# Recognition of a monooxygenase strand edge by a nanobody

The target is an antibiotic biosynthesis monooxygenase from Hyphomicrobiales: MIVSLIATLMAHPETREELFRLLVDQVGPTRAEHGCIDYNLHIDASDPCVFVFYENWESQADLDAHMKMPHLEPLLSQIDRLLAKPIEMWRLQPAELAATG

The starting binder is a nanobody (VHH) of 121 residues: DVQLVESGGGLVQPGGSLRLSCAASGFTFSSYWHGWFRQAPGKEREFIGTISKRANIKWYAVSEKGRFTISRDNSKNTLYLQMNSLRPEDTAVYYCARIPDIFNEDAVDYWGQGTLVTVSS

A model of the two together, with the target as the first chain:
């Protein structure tokens, strides 16, 4: 039902400011999308080149639609140059369910 | 014909490692997302991870955080799953999957036959 995830992006030192601006620009449009519950951008407390989104979506279909939105194109068209490594996304589940299963 | 053939499964002790391979043929491997799933006896098929066409985006289930790494080699038409720190609960049949566009486990359009991984002392 609800889809929870963390997305981690790591910039090169020389691309860090450019990546940060592009990520900040995504927050407003993404929060306006159908099914977006939370879309929260963080900077790693120890490494200023590491950015983390915490996201909640009402359904997998809403998340899939987000991944195709035109407003992501300024970021996605440059992502290989901006990132030091692949984007890693982690699908979350409630910890109490894992403990009882 | 589209084929996905998993290999590298077997018996391994707890704490051990295995590397699974999935050899693809009959289609343009680089034009698809791919993923790994598993099914333990008596359980539903479980998402492990997926990887984009150019390997620039990777998705993982949090339960395998830090233990499993998905990768691909488009020049060899091969998908990989590196599994470390294996536990008895990782015992399952592991499946390679083809995904036409983006991550969506309901959008898998082709499944491999699976390879059995048994983690036991």
């Amino acid at each position: 039902m609800i889809v929870s995830l963390i997305a981690t992006l790591m910039a090169h030192p020389e691309t860090r400011e450019e990546l940060f601006r592009l990520l900040v620009d995504q927050v407003g449009p993404t929060r306006a999308e159908h099914g977006c519950i939370d879309y929260n951008l963080h900077i790693d407390a120890s490494d200023p080149c590491v950015f983390v989104f915490y996201e909640n979506w009402e359904s997998q279909a809403d998340l899939d639609a987000h991944m195709k939105m035109p407003h992501l194109e300024p970021l996605l068209s440059q992502i290989d140059r901006l990132l030091a490594k692949p984007i890693e996304m982690w699908r979350l589940q409630p910890a109490e369910l894992a403990a009882t299963g | 014909d589209v084929q996905l053939v998993e290999s590298g499964g077997g018996l391994v002790q707890p704490g051990g490692s295995l590397r699974l391979s999935c050899a693809a043929s009959g289609f343009t491997f680089s034009s698809y997302w791919h993923g790994w799933f598993r099914q333990a006896p008596g359980k539903e098929r479980e998402f492990i991870g997926t990887i984009s066409k150019r390997a620039n985006i990777k998705w993982y289930a949090v339960s395998e955080k830090g233990r499993f790494t998905i990768s691909r080699d488009n020049s060899k038409n091969t998908l990989y799953l590196q599994m470390n720190s294996l536990r008895p609960e990782d015992t399952a049949v592991y499946y390679c999957a083809r995904i036409p566009d983006i991550f969506n486990e309901d959008a898998v359009d082709y499944w491999g036959q699976g390879t059995l991984v048994t983690v036991s002392s």

Numbering runs sequentially along each chain and follows no antibody scheme. All structures and binding outcomes here are computed predictions, not measurements.

The site is a strand flanked by helices. Binder residues 56 to 62, running from CDR2 into the framework, form backbone hydrogen bonds with target Ile87, Met89 and Arg91, while binder Trp59 rests against target Leu5, Leu63 and Met89. On the helices, binder Arg54 and Asp101 form salt bridges with target Asp80 and Lys68, respectively.

Each variant is made from the baseline, the best design so far, and compared with it. Mutations carry forward only when a variant becomes the baseline.

## CDR2 and the flanking salt bridges

The variant p.Arg54Asn + p.Asn56Trp + p.Trp59Tyr + p.Asp101Trp appears strongly detrimental to predicted binding. It removes the binder's half of both salt bridges, replaces the Asn56 amide that bonds to target Asp80, and shrinks the ring at 59. No reliable pose emerges, so these losses cannot be weighed separately.

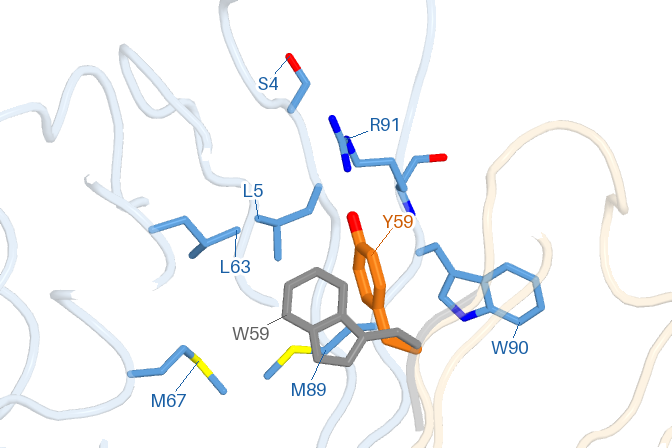
Binder p.Trp59Tyr is overlaid on the baseline pose near target Leu5, Leu63 and Met89, with the old side chain gray, the new orange and target residues blue. Throughout, dashed lines are the polar contacts of just the one model drawn; the description keeps to bonds found in a majority of the models.

A change is made to the binder: p.Asn56Glu + p.Ile57Asn. The predicted outcome is a steep decline, with no dependable pose. Glutamate may repel target Asp80, and asparagine is probably too polar for the surface of target Ile87 and Met89.

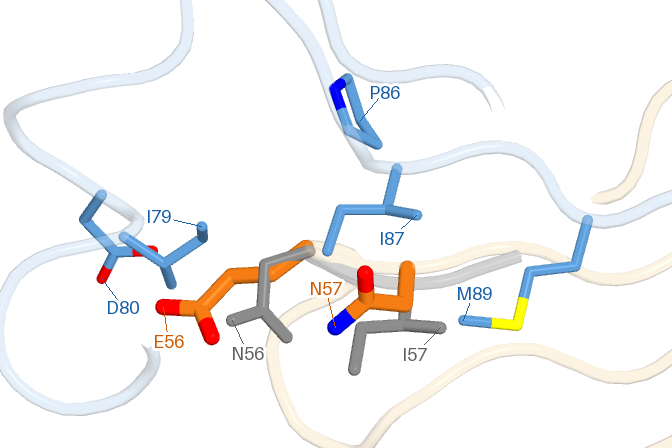
Binder p.Asn56Glu + p.Ile57Asn is overlaid on the baseline pose near target Asp80, Ile87 and Met89.

Computed annotation for p.Asn56Ser + p.Asp101Asn: strongly affinity-reducing. The binder cannot be placed with confidence. Serine may be too short to reach target Asp80, and asparagine lacks the charge that pairs with target Lys68.

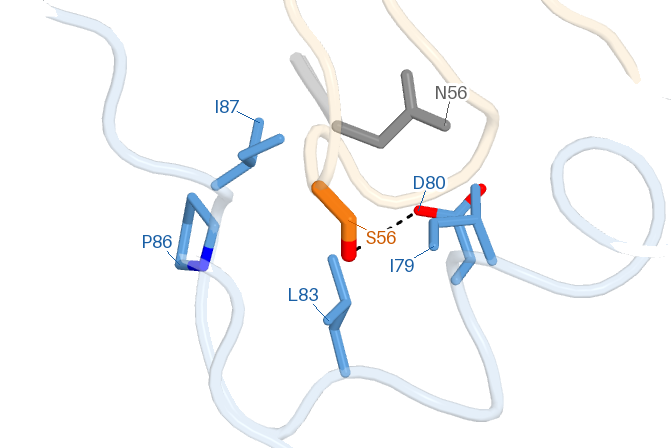
Binder p.Asn56Ser is shown with target Ile79, Asp80 and Ile87.

The variant p.Arg54Pro + p.Ile57Arg + p.Phe103Arg appears highly detrimental to modelled binding. Its pose is uncertain, but proline restricts CDR2 and cannot pair with target Asp80, while Arg57 brings charge to a nonpolar contact. The original Phe103 only grazes the target.

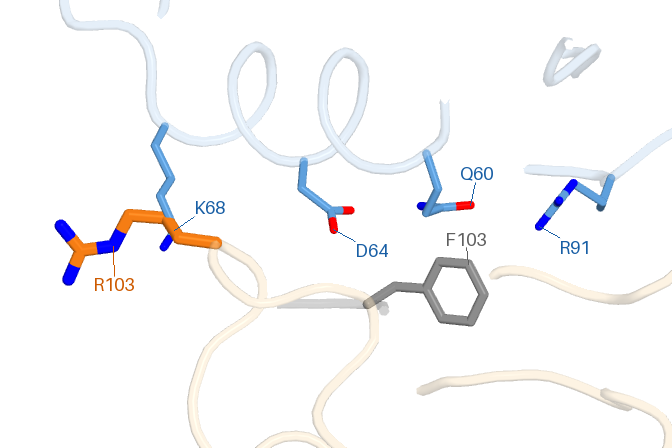
Binder p.Phe103Arg is overlaid on the baseline pose near target Gln60, Asp64 and Arg91.

The binder receives p.Ser31Asp + p.Arg54Lys + p.Lys58Leu + p.Ile102Leu. The predicted outcome is an improvement, and this becomes the baseline. Leu58 keeps the strand pairing and offers target Pro86 a nonpolar neighbour, a possible source of the gain. Residue 31 stays out of steady contact, Lys54 gives up the bridge to target Asp80, and Leu102 retains target Asp64 but leaves Met67 and Lys68. The bridge from 54 thus seems dispensable.

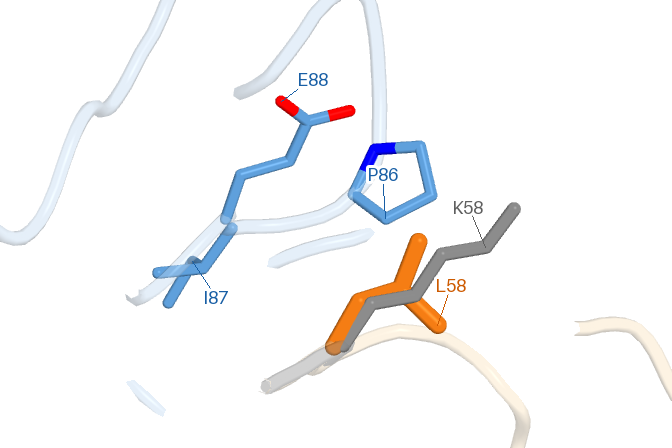
Binder p.Lys58Leu is shown with target Pro86, Ile87 and Glu88.

## CDR3 on the helix, CDR2 beside target Pro86

Computed annotation for p.Asp101Ser + p.Leu102Ile + p.Phe103Leu + p.Asn104Ser: affinity-reducing. Binder Ile102 and Leu103 both reach target Met67, and Ser104 only brushes the helix. Ser101 loses the salt bridge to target Lys68, which may outweigh the new packing.

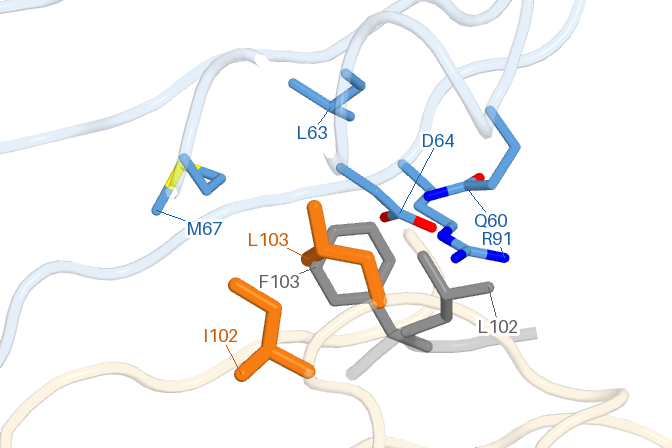
Binder p.Leu102Ile + p.Phe103Leu is shown with target Gln60, Asp64 and Met67.

The variant p.Leu58Ile + p.Phe103Ala appears inconsequential for predicted binding. Isoleucine preserves the backbone bonds and the contact with target Pro86. Alanine removes a ring that merely skims the target, suggesting that binder Phe103 contributes little here.

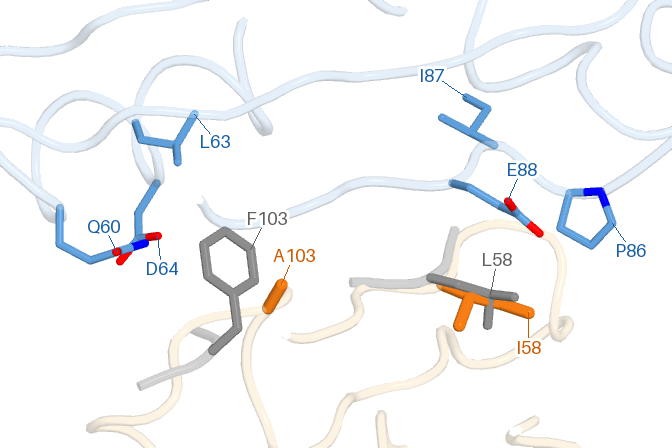
Binder p.Leu58Ile + p.Phe103Ala is shown with target Gln60, Leu63 and Pro86.

A change is made to the binder: p.Leu58Asp + p.Asp101Pro. The predicted outcome is a large decline, without a trustworthy pose. Aspartate would place a charge near target Pro86 and the acidic Glu88, and proline cannot form the bridge to target Lys68.

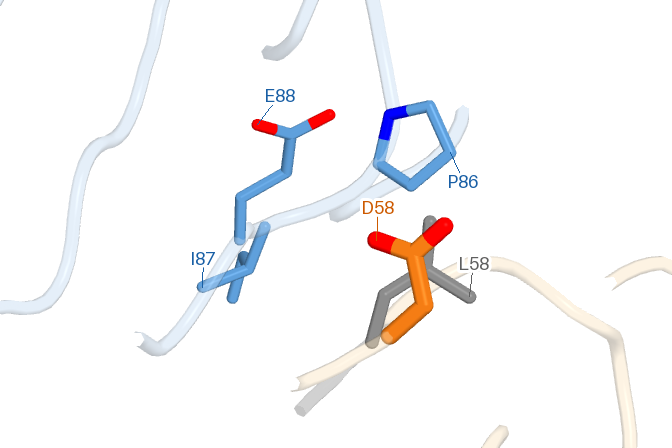
Binder p.Leu58Asp is overlaid on the baseline pose near target Pro86 and Glu88.

Computed annotation for p.Lys53Glu + p.Ala55Gly + p.Phe103Leu: affinity-enhancing, giving a new baseline. Binder Leu103 settles against target Leu63 and Met89, whereas residues 53 and 55 make little or no contact. Better hydrophobic fit is a plausible cause, though it is not isolated. The gain comes even as binder Asp101 nears the like-charged target Asp64 and binder Ile57 leaves target Met89.

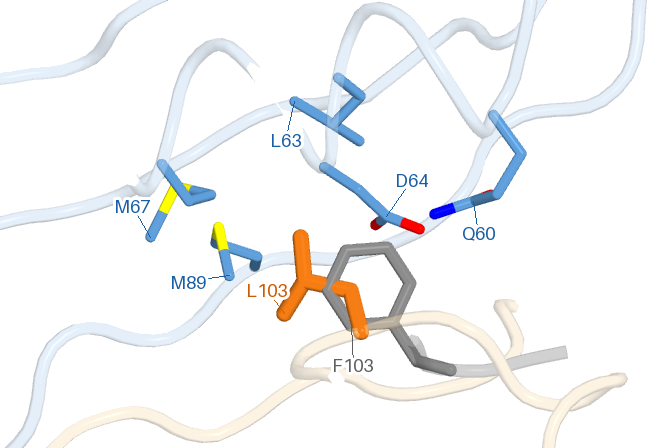
Binder p.Phe103Leu is shown with target Leu63, Met67 and Met89.

## The surface around target Met89 and the loops facing it

The variant p.Ile57Phe + p.Leu103Ile + p.Asn104Tyr appears strongly detrimental to predicted binding. Binder Phe57 trades target Ile79 for Met67, Leu76, Ile87 and Met89, and binder Tyr104 bonds to target Arg91. However, Ile103 loses leucine's hold on target Leu63 and Met89, perhaps because it branches closer to the backbone. Added contacts need not mean a better fit.

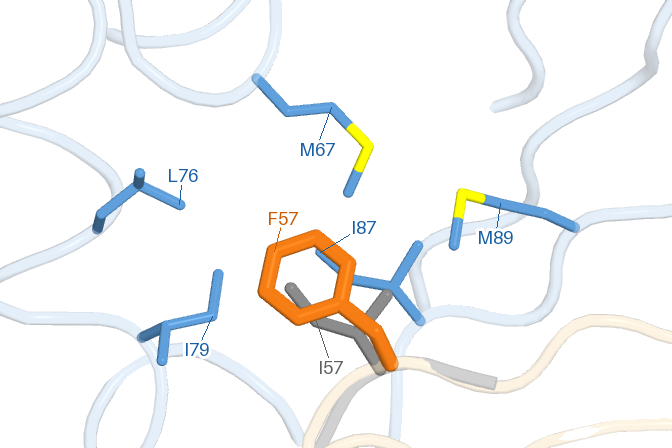
Binder p.Ile57Phe is shown with target Met67, Leu76, Ile79 and Met89.

The binder receives p.Ile57Trp + p.Leu58Ile + p.Trp59Met + p.Leu103Val. The modelled outcome is a decline. The ring at 57 again spreads toward target Met67 and Leu76, and Ile58 keeps the strand pairing. Binder Met59 loses target Leu5 and Leu63, and binder Val103 hardly reaches the surface, probably leaving this nonpolar patch poorly covered.

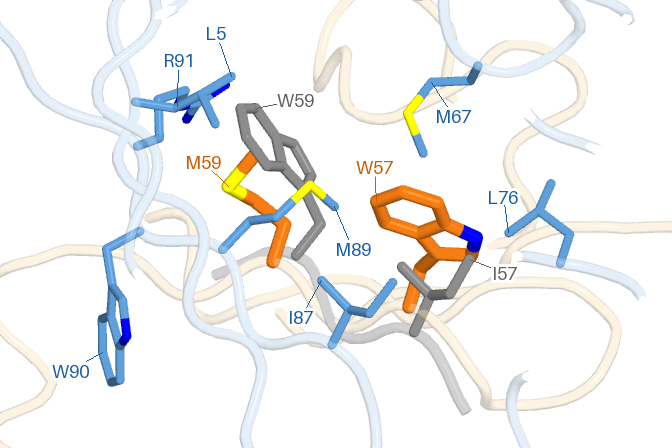
Binder p.Ile57Trp + p.Trp59Met is shown with target Leu5, Leu76 and Met89.

Computed annotation for p.Trp33Pro + p.Ile99Leu: affinity-enhancing, and the pair joins the baseline. Neither position contacts the target steadily, before or after, so the effect is presumably indirect, through loop shape. Binder Ile57, Trp59 and Asp101 gain packing against target Met89, Trp90 and Asp64, respectively, while binder Leu102 loses a contact with target Lys68.

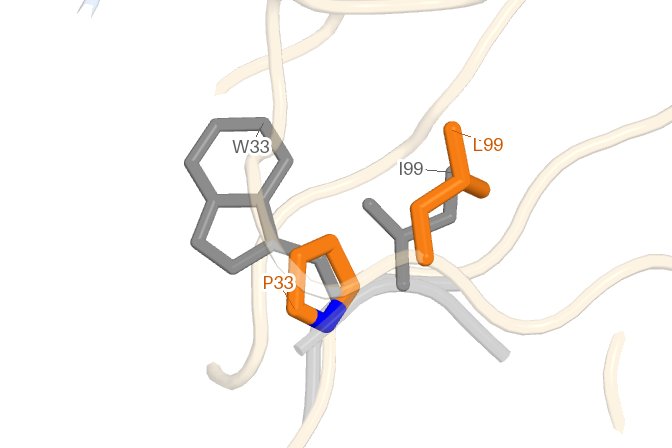
Binder p.Trp33Pro + p.Ile99Leu is shown, with no target residue near enough to draw.

The variant p.Trp59Gln + p.Asn104Lys appears highly detrimental to predicted binding. Glutamine bonds to target Arg91 but abandons Leu5 and Trp90, and lysine loses asparagine's hydrogen bond to target Asp64. Binder Asn56 also loses its bond to target Asp80. A new polar contact seems a poor exchange for the broad indole ring and these bonds.

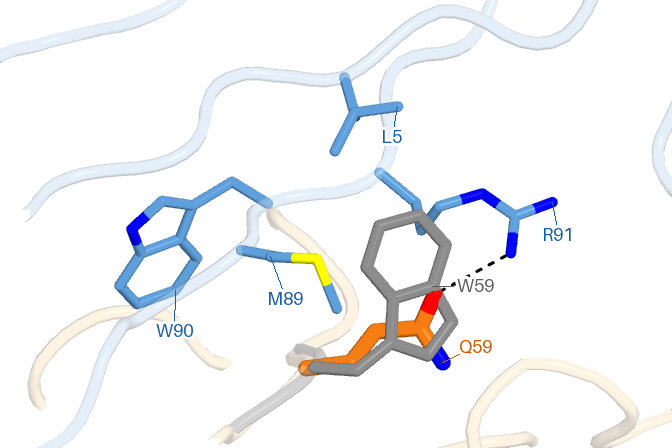
Binder p.Trp59Gln is shown with target Leu5, Met89, Trp90 and Arg91.

A change is made to the binder: p.Ile57Pro + p.Asn104Thr. The predicted outcome is a sharp decline, and the pose is unresolved. Proline probably distorts the pairing strand where isoleucine covers target Ile79, Ile87 and Met89. Threonine may also miss the bond to target Asp64.

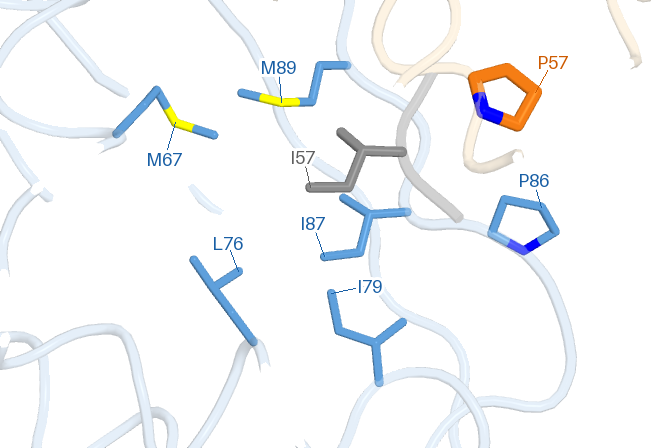
Binder p.Ile57Pro is overlaid on the baseline pose near target Ile79, Ile87 and Met89.

Computed annotation for p.Leu103Phe + p.Ala107Ser: affinity-reducing. Phenylalanine keeps target Met67 and Met89 but loses Leu63 and the backbone hydrogen bond to Gln60. Binder residue 107 has no steady contact in either form. Packing also thins at binder Ile57, Trp59 and Asp101, suggesting that the ring fits less comfortably than leucine.

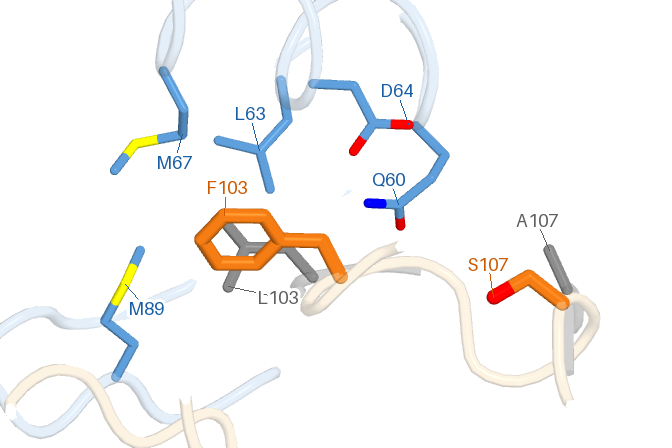
Binder p.Leu103Phe + p.Ala107Ser is shown with target Gln60, Leu63 and Met67.

The variant p.Gly55Ala + p.Ile57Met + p.Leu58Ile + p.Leu103Phe appears detrimental to modelled binding. Here Phe103 keeps leucine's contacts and residue 55 remains marginal, so the cost may lie elsewhere. Binder Met57 exchanges target Ile79 for Met67, binder Ile58 leaves target Glu88, and binder Asp101 loses its bridge to target Lys68.

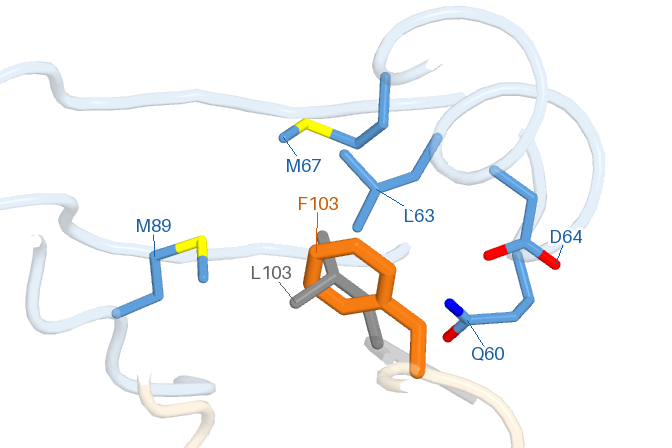
Binder p.Leu103Phe is shown with target Gln60, Leu63, Met67 and Met89.

## The assembled interface

The best design is the baseline established by p.Trp33Pro + p.Ile99Leu, and it is predicted to bind far better than the starting nanobody. It also carries p.Ser31Asp + p.Lys53Glu + p.Arg54Lys + p.Ala55Gly + p.Lys58Leu + p.Ile102Leu + p.Phe103Leu.

Its sequence is: DVQLVESGGGLVQPGGSLRLSCAASGFTFSDYPHGWFRQAPGKEREFIGTISEKGNILWYAVSEKGRFTISRDNSKNTLYLQMNSLRPEDTAVYYCARLPDLLNEDAVDYWGQGTLVTVSS

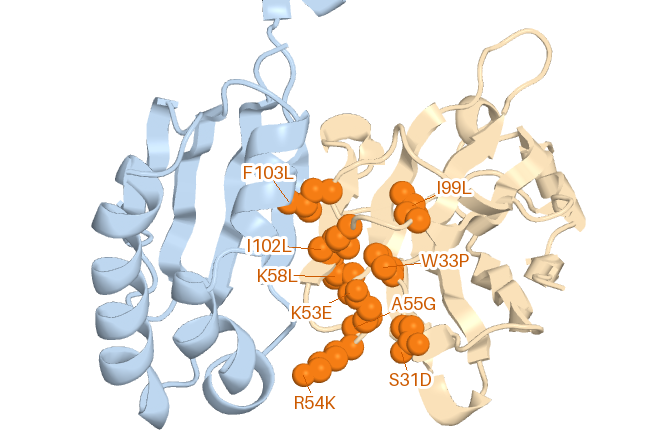
The whole complex shows the target in pale blue, the binder in pale orange and side chains that differ from the start as orange spheres.

Because every variant combines mutations, preferences at single positions are inferences. The predictions favor a binder strand that pairs with target Ile87, Met89 and Arg91 through the backbones of residues 56, 58 and 60. Along it, they favor Asn56 to bond with target Asp80, a compact hydrophobic Ile57, an aliphatic residue at 58 over target Pro86, and the large Trp59 ring across target Leu5 and Met89. Framework Tyr60 and Lys65 rest on target Trp90.

In CDR3, the predictions favor acidic Asp101 opposite target Lys68, leucine at 103 against target Leu63, Met67 and Met89, and the Asn104 amide bonded to target Asp64. Binder Glu105 adds a salt bridge to target Arg91. They disfavor polar, charged, aromatic or proline residues at 57, an acid at 56 or 58, smaller side chains at 59, isoleucine or valine at 103, and loss of the negative charge at 101.